Q: What is the starting design, and how does it sit on its target?

A: It is an antibody Fv against a halobacterial output domain-containing protein from Haloarculaceae, possibly just one domain of it. All structures and effects here come from computer prediction, and none is confirmed by experiment.

Target: MHTAPDASSTTPDLSTTLEKTDSVAETVVRAVAAVEDDPIEALPPLTTAVDPDALAALFGSETVGHVSFTYYGHTVVVSSSDDIAVY

Starting design: VH: QVQLQESGPGLVQPSQSLSITCTVSGFELKYPIDHWVRQSPGKGLEWLGVIFNHGDTNYNAAFISRLSISKDNSKSQVFFKMNSLQTNDTAIYFCVRRDNGVYESDYWGQGTLVTVSA VL: DVLMTQTPLSLPVSLGDQASISCRSSQTLLYLSGITYLEWYLQKPGQSPKLLIYKASNRASGVPDRFSGSGSGTDFTLKISRVEAADLGVYYCFQRMYASPTFGGGTKLEIK

Predicted starting complex, target first:
């Protein structure tokens, strides 16, 4: 079990897998916008909520783990296995 | 038109807390975001924090230990609280509402002067 | 924090002149979508700041077309093609791309 440590919930509002051609940041923003049914333009940039270097480090060679952060009122978990969950 | 009005204490003694209420009137914005800015001669304009439509907040790192923003949508009010004021917190405090929907626009209150003096 | 450096600090002009104000950020304001999170504000004497330009180059509602913003990355410019008395005041650049949004120090546009 490598996803968010949420004692009150085991089901995210949205789960997706990072596709080869998509950036992690764009995928997270689209996922959260979709959960809120807001246009992407209404959301703050992801760089207000997470250091982009931390996300990049997660996908460095042989790294296993995840990054969890709060963005636009949601807990977001990004794993090294390319899974993105929005709670 | 959207209008904002700040209501604050005017004079505060050092070490005390500041509370300001922002009352918002006019037509409703689809995706309102409320943030706070202050202006002082020594530091110019400083962004302090934001409360998003759904109630989540983000604070300027320099103020995060003493700042709290909340709101009451039923009263169309946004609340700003800052603890442990010192004389260098003397400033004009503004509430600001943004509309990030179809177009970018913002609406500023007239500001309220807060003086921190022994 | 992202440092926002404006030049000049004071810009004396005659009415009808073109004016140009520079803003430089210590980190890129170009977001992954191609959006640049750079804004310009005007504060007239005795008034609250008003948004002039958002996303580096878009005019806010009601802002005349003699105002134009340009730049990307870290270097930005606000131009006023024909300065009017109503344009006098202090201009601020502002970034809202990072966790703590920051203003520039301001540029005072004043009569020569």
């Amino acid at each position: 079990m490598h996803t968010a440590p949420d004692a009150s919930s085991t089901t995210p509002d949205l789960s997706t897998t990072l596709e080869k051609t998509d950036s992690v940041a764009e995928t997270v923003v689209r996922a959260v916008a979709a959960v809120e049914d807001d246009p992407i333009e209404a959301l703050p940039p992801l760089t207000t909520a997470v250091d982009p270097d931390a996300l990049a480090a997660l996908f460095g060679s042989e790294t296993v783990g995840h990054v969890s952060f709060t963005y636009y009122g949601h807990t977001v978990v990004v794993s090294s296995s390319d899974d993105i969950a929005v709670y | 038109q959207v209008q904002l009005q700040e209501s604050g204490p005017g004079l505060v003694q050092p070490s005390q807390s500041l509370s300001i209420t922002c009352t918002v009137s006019g037509f409703e914005l689809k995706y309102p975001i409320d943030h706070w800015v202050r202006q002082s001669p020594g530091k110019g304009l400083e962004w302090l924090g934001v409360i998003f439509n759904h109630g989540d907040t983000n604070y300027n790192a320099a103020f995060i230990s003493r700042l709290s923003i909340s709101k009451d949508n039923s009263k169309s009010q946004v609340f700003f609280k800052m603890n442990s004021l010192q004389t260098n917190d003397t400033a004009i405090y503004f509430c600001v509402r943004r509309d990030n929907g179809v177009y970018e626009s913002d609406y500023w209150g007239q500001g309220t002067l807060v003086t921190v003096s022994a | 924090d992202v440092l926002m450096t404006q030049t000049p600090l004071s810009l004396p002009v005659s009415l009808g002149d073109q004016a140009s104000i520079s803003c430089r950020s210590s980190q890129t304001l170009l977001y992954l979508s191609g959006i640049t999170y750079l804004e310009w504000y005007l504060q007239k004497p005795g008034q609250s700041p008003k948004l002039l330009i958002y996303k580096a180059s878009n005019r806010a509602s009601g802002v005349p077309d003699r105002f134009s913003g340009s730049g990307s990355g870290t270097d930005f410019t606000l131009k006023i093609s024909r300065v009017e008395a109503a344009d006098l005041g202090v201009y601020y650049c502002f970034q809202r791309m990072y966790a703590s949004p920051t203003f520039g120090g301001g540029t005072k546009l004043e009569i020569k």

Numbering is sequential along each chain. Heavy-chain Tyr31, Phe52, His54, Asp56 and Asn100 cover target Glu36 to Pro44 and the Tyr72–Gly73 loop. Light-chain Tyr31 and Tyr37 rest on target Pro45, while Leu32 meets target Ala25 and Met97 meets target Thr47. Each candidate is compared with the parent, the best design so far.

Q: What does light-chain Y31L in CDR-L1 do?

A: It comes out behind in the prediction, so the parent stays. Tyrosine lies against target Pro45 and hydrogen-bonds to the Leu46 backbone. Leucine has neither ring nor hydroxyl, which may explain why no reliable pose emerges.

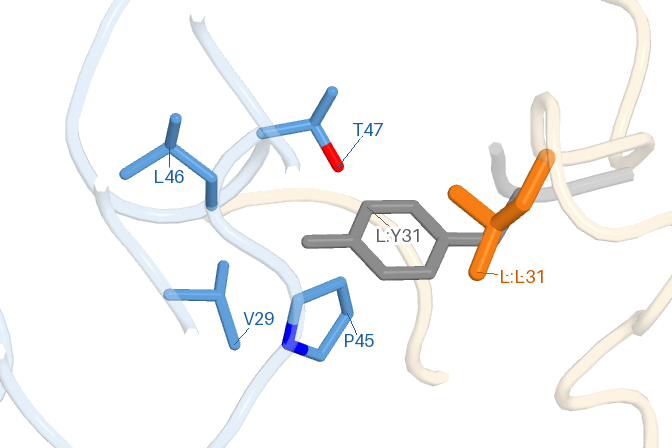
Light-chain Y31L is overlaid on the parent's pose near target Pro45 and Leu46, with the old side chain gray, the new one orange and target residues blue. Each close-up shows one of several predicted models, with close polar atoms joined by dashes; the text follows the consensus of the predictions, so the two can differ.

Q: And heavy-chain F52Y with light-chain L32F?

A: The pair is predicted to bind more tightly and becomes the parent. In CDR-H2, Tyr52 keeps phenylalanine's contacts with target Pro44 and Tyr72. In CDR-L1, Phe32 extends from target Ala25 to Glu26, covering more of that helix. This comparison cannot divide the credit between them.

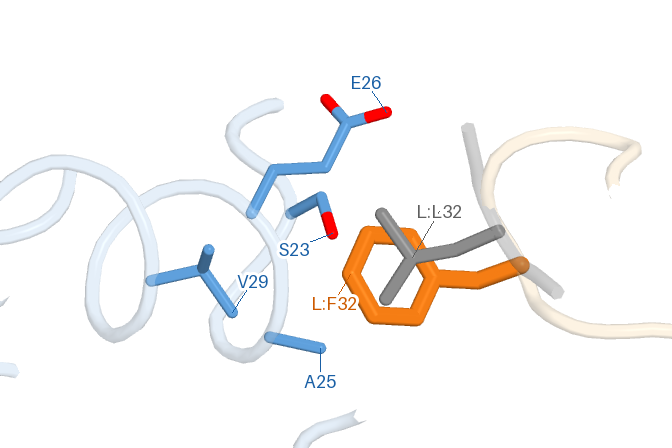
Light-chain L32F is shown with target Ala25, Glu26 and Val29.

Q: How does heavy-chain D56W with light-chain F32N fare?

A: It falls far behind in the prediction and is dropped. Asp56 in CDR-H2 sits against target Tyr72 and Gly73, hydrogen-bonding to the Gly73 backbone. Tryptophan may crowd that loop, while polar asparagine may cover the Ala25 helix poorly. The model finds no trustworthy pose, and either edit could be responsible.

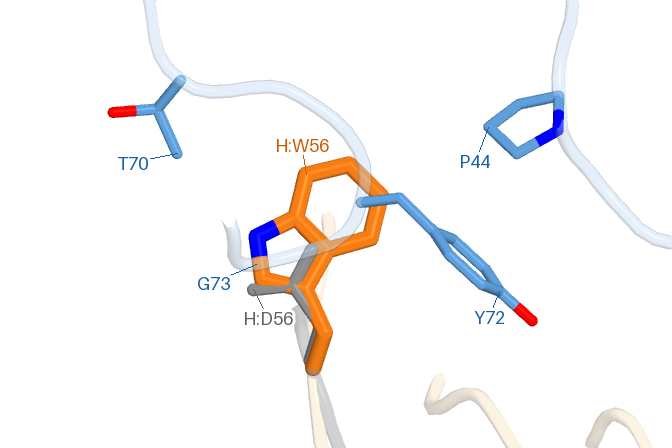
Heavy-chain D56W appears beside target Tyr72 and Gly73.

Q: What about light-chain Y37R?

A: Predicted binding is much weaker, and the parent stands. This CDR-L1 tyrosine rests on target Pro45, whereas arginine only grazes Glu41. The pose shifts: heavy-chain His54 gains a hydrogen bond to target Glu36, but heavy-chain Tyr52 leaves target Tyr72. A flexible, charged side chain seems a poor substitute for a ring against proline.

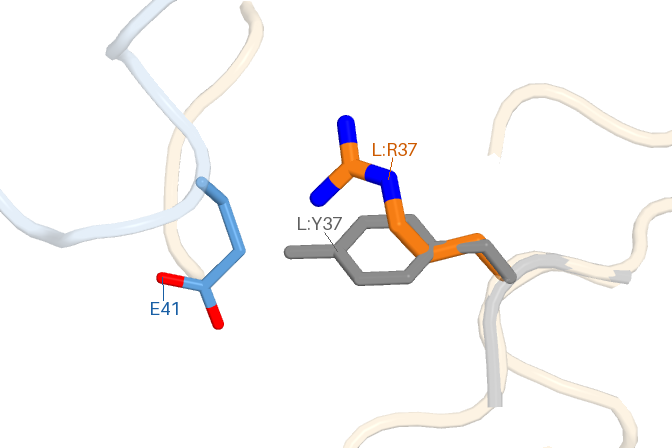
Light-chain Y37R is drawn near target Glu41, with the parent overlaid on the new pose.

Q: What happens with heavy-chain N53K?

A: This candidate comes out ahead in the prediction and is carried forward. Asn53 in CDR-H2 has no lasting target contact. Lysine forms salt bridges with target Glu36 and Asp38 and lies along Tyr72, so its reach and charge appear to suit this acidic patch. Heavy-chain His54 switches its hydrogen bond from the target Tyr72 backbone to Glu36.

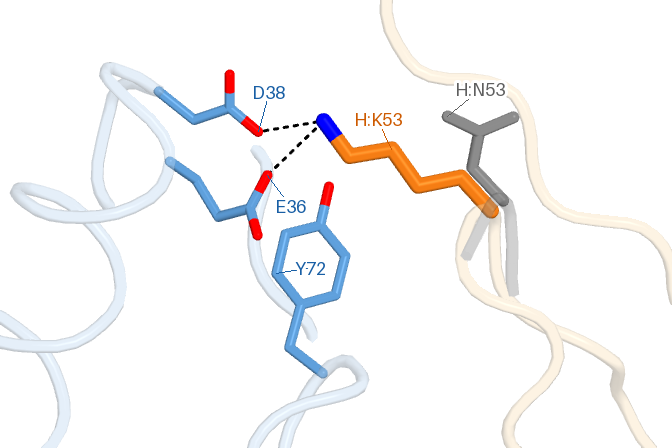
Heavy-chain N53K is shown with target Glu36, Asp38 and Tyr72, the parent overlaid on the new pose.

Q: And light-chain I35E/A99P?

A: The pair is predicted to bind more weakly and is set aside. Ile35 in CDR-L1 brushes target Glu41, while glutamate makes no steady contact, perhaps through charge repulsion. In CDR-L3, Ala99 skims target Thr47 and Thr48, and proline settles against Thr48. Neither edit can be blamed individually.

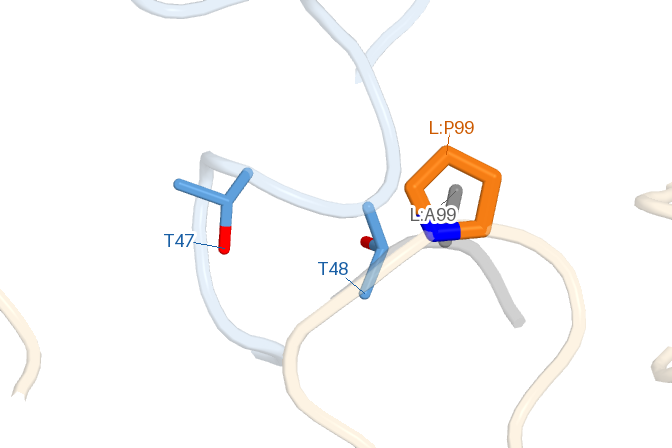
Light-chain A99P appears with target Thr47 and Thr48.

Q: What if light-chain F32L restores the original residue?

A: The reversal comes out behind in the prediction, so Phe32 stays. In this parent the ring spans target Ala25, Glu26 and Val29, while leucine scarcely reaches Ala25. This isolates a benefit of phenylalanine, probably its broader coverage of the helix.

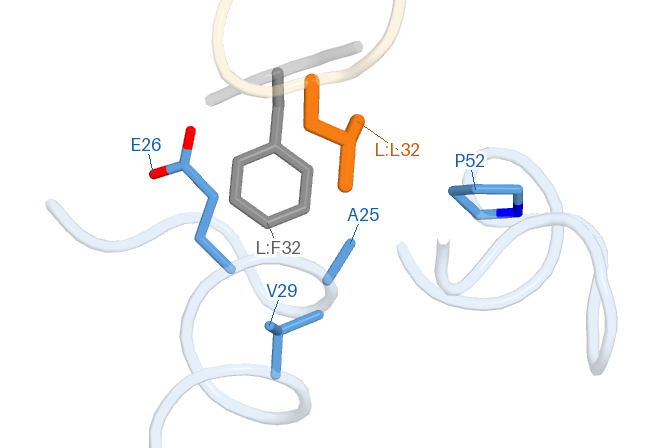
Light-chain F32L is drawn with target Ala25, Glu26, Val29 and Pro52.

Q: How does light-chain Y37K do?

A: It lands far behind in the prediction and is discarded. Lysine gives up tyrosine's contact with target Pro45 and finds no stable partner. The pose moves, and light-chain Tyr31 loses both Pro45 and its hydrogen bond to the target Leu46 backbone. As with arginine, positive charge apparently cannot replace the packing.

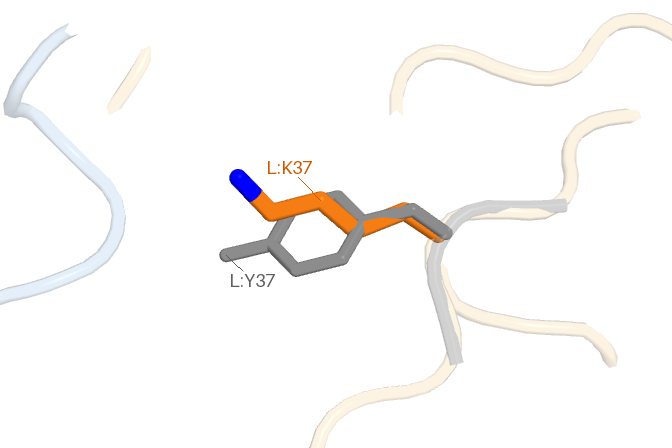
Light-chain Y37K is shown with the parent overlaid on the new pose.

Q: What about light-chain Y31F/R96P?

A: Binding is predicted to be much weaker, leaving the parent in place. Phenylalanine lacks the hydroxyl for hydrogen bonding to the target Leu46 backbone. Arg96 only skirts target Pro45 and Thr48, but proline could reshape CDR-L3. With two edits and no dependable pose, the hydroxyl's share is unknown.

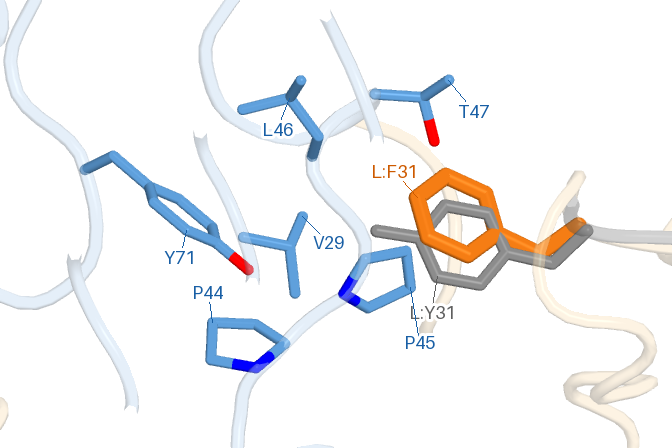
Light-chain Y31F appears among target Pro44, Pro45, Leu46 and Thr47.

Q: And heavy-chain K53F?

A: The candidate is predicted to bind more weakly, so lysine stays. Phenylalanine loses the salt bridges to target Glu36 and Asp38 and hardly meets Tyr72. Heavy-chain His54 picks up a hydrogen bond to target Asp38, seemingly too little compensation. Lysine's advantage over both asparagine and phenylalanine points to charge.

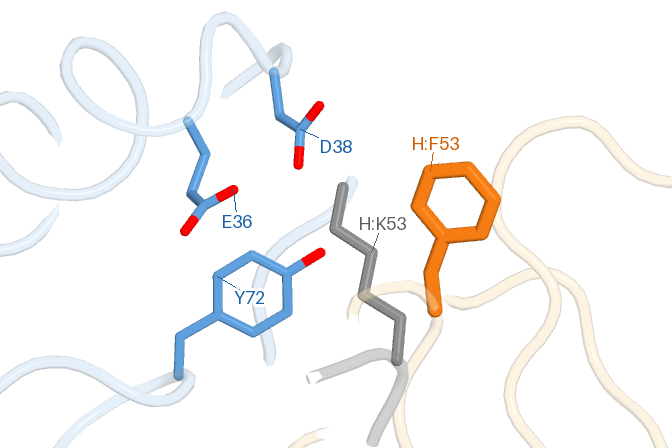
Heavy-chain K53F is shown beside target Glu36, Asp38 and Tyr72.

Q: What does heavy-chain D56G do?

A: It comes out ahead in the prediction and becomes the parent. Glycine gives up aspartate's packing and its hydrogen bond to the target Gly73 backbone, keeping only a faint touch. Heavy-chain His54 regains target Tyr72, including the backbone hydrogen bond, and light-chain Tyr31 adds target Thr47. Heavy-chain Lys53 keeps only its bridge to target Asp38, and His54 loses its bond to target Glu36. These trades do not clearly explain the gain, though glycine may let CDR-H2 settle more comfortably.

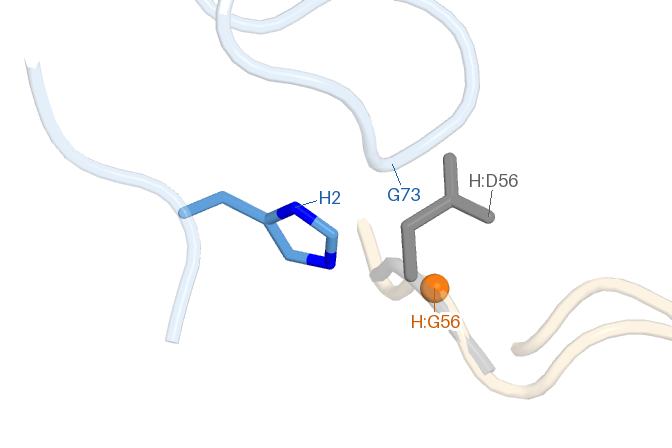
Heavy-chain D56G is drawn near target Gly73, with the parent overlaid on the new pose.

Q: How about heavy-chain Y31H?

A: The prediction is essentially level, and tyrosine is retained. Both rings at this CDR-H1 position lie against target Pro39 and Ala42, suggesting that either covers the spot adequately.

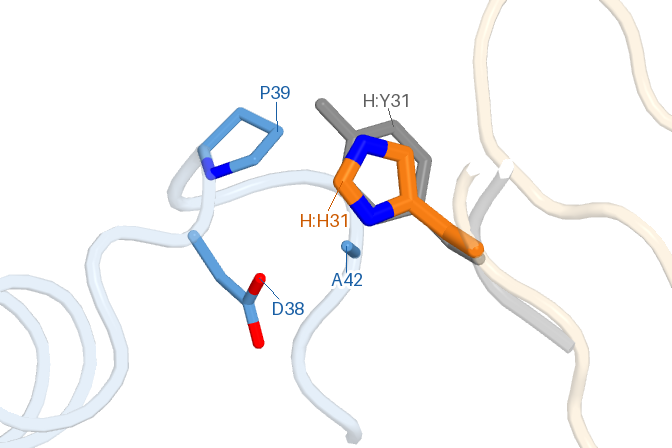
Heavy-chain Y31H appears with target Asp38, Pro39 and Ala42.

Q: And heavy-chain Y52L/N100H?

A: This pair is predicted to bind far more weakly and is dropped. Leucine removes the ring that meets target Pro44 and Tyr72. Histidine adds bulk in CDR-H3, where Asn100 lightly touches target Glu41 and Ala42. Either could disturb the fit, and no convincing pose is available to tell.

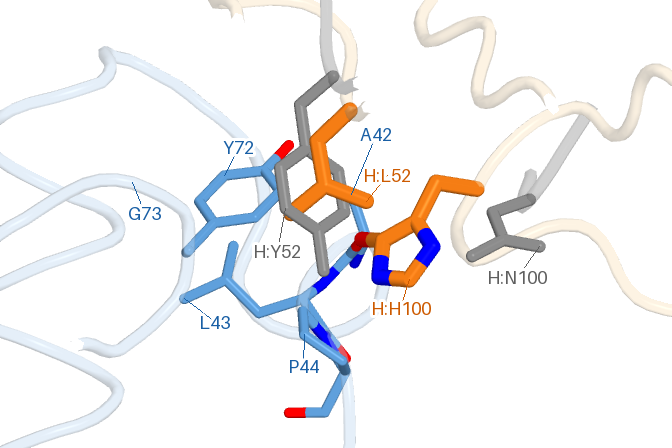
Heavy-chain Y52L/N100H is shown with target Ala42, Pro44 and Tyr72.

Q: What happens with light-chain A99Y?

A: It comes out behind in the prediction, so alanine stays. Tyrosine turns a glancing contact into packing against target Thr48, and heavy-chain Asn100 gains a hydrogen bond to the target Ala42 backbone. The contacts do not explain the setback.

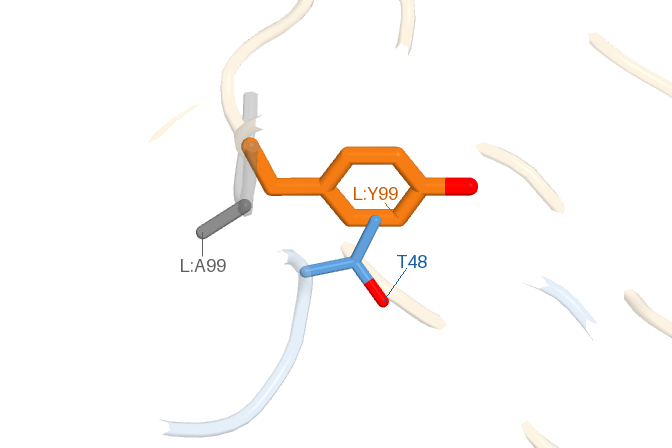
Light-chain A99Y is drawn beside target Thr48.

Q: And light-chain Y37I?

A: Predicted binding is weaker, and the parent holds. Isoleucine still rests on target Pro45, but light-chain Tyr31 loses its packing against target Leu46. The drop is smaller than with arginine or lysine, suggesting that nonpolar contact helps and tyrosine's ring fits better still.

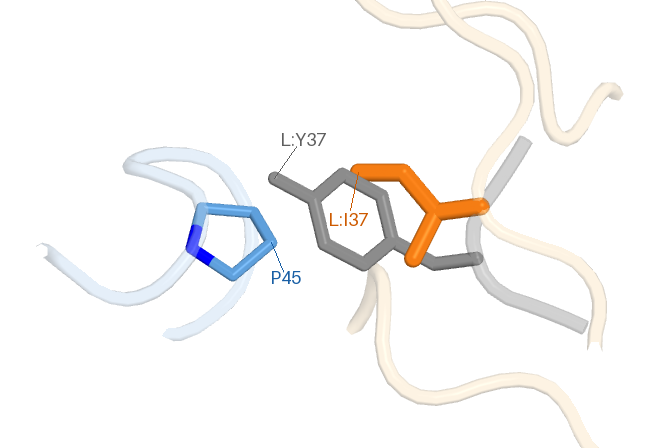
Light-chain Y37I is shown with target Pro45.

Q: Which design is best overall?

A: The one carrying heavy-chain F52Y/N53K/D56G and light-chain L32F. It comes out far ahead of the start in the prediction, with moderate confidence in the modelled interface.

Final design: VH: QVQLQESGPGLVQPSQSLSITCTVSGFELKYPIDHWVRQSPGKGLEWLGVIYKHGGTNYNAAFISRLSISKDNSKSQVFFKMNSLQTNDTAIYFCVRRDNGVYESDYWGQGTLVTVSA VL: DVLMTQTPLSLPVSLGDQASISCRSSQTLLYFSGITYLEWYLQKPGQSPKLLIYKASNRASGVPDRFSGSGSGTDFTLKISRVEAADLGVYYCFQRMYASPTFGGGTKLEIK

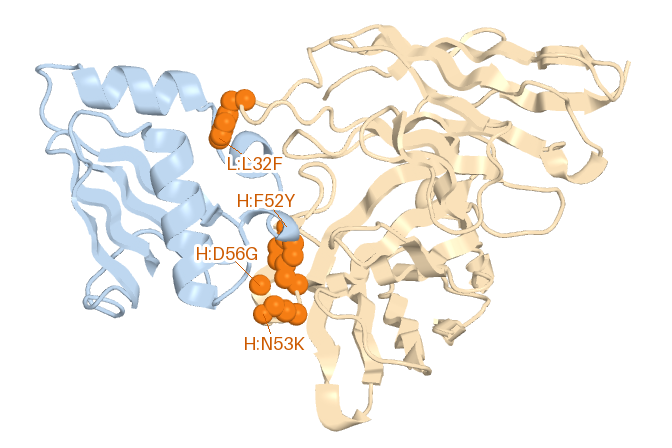
The whole final complex shows the target in pale blue, the binder in pale orange and side chains that differ from the start as orange spheres.

Q: What does this target want from a binder?

A: The predictions favor aromatic rings on its prolines and helix surface. On the light chain, that means Tyr31 and Tyr37 around target Pro45, with Tyr31 hydrogen-bonding to the Leu46 backbone, and Phe32 over target Ala25 and Glu26. Light-chain Met97 and Tyr98 meet target Thr47, though neither is varied.

On the heavy chain, they favor positively charged Lys53 near target Asp38 and glycine over aspartate at 56. Tyr52 and His54 flank target Tyr72, although Tyr52's own benefit is never isolated. Position 31 accepts tyrosine or histidine.

The predictions disfavor leucine at light-chain 31 or 32, isoleucine and especially positive charge at light-chain 37, tyrosine at light-chain 99, and phenylalanine at heavy-chain 53.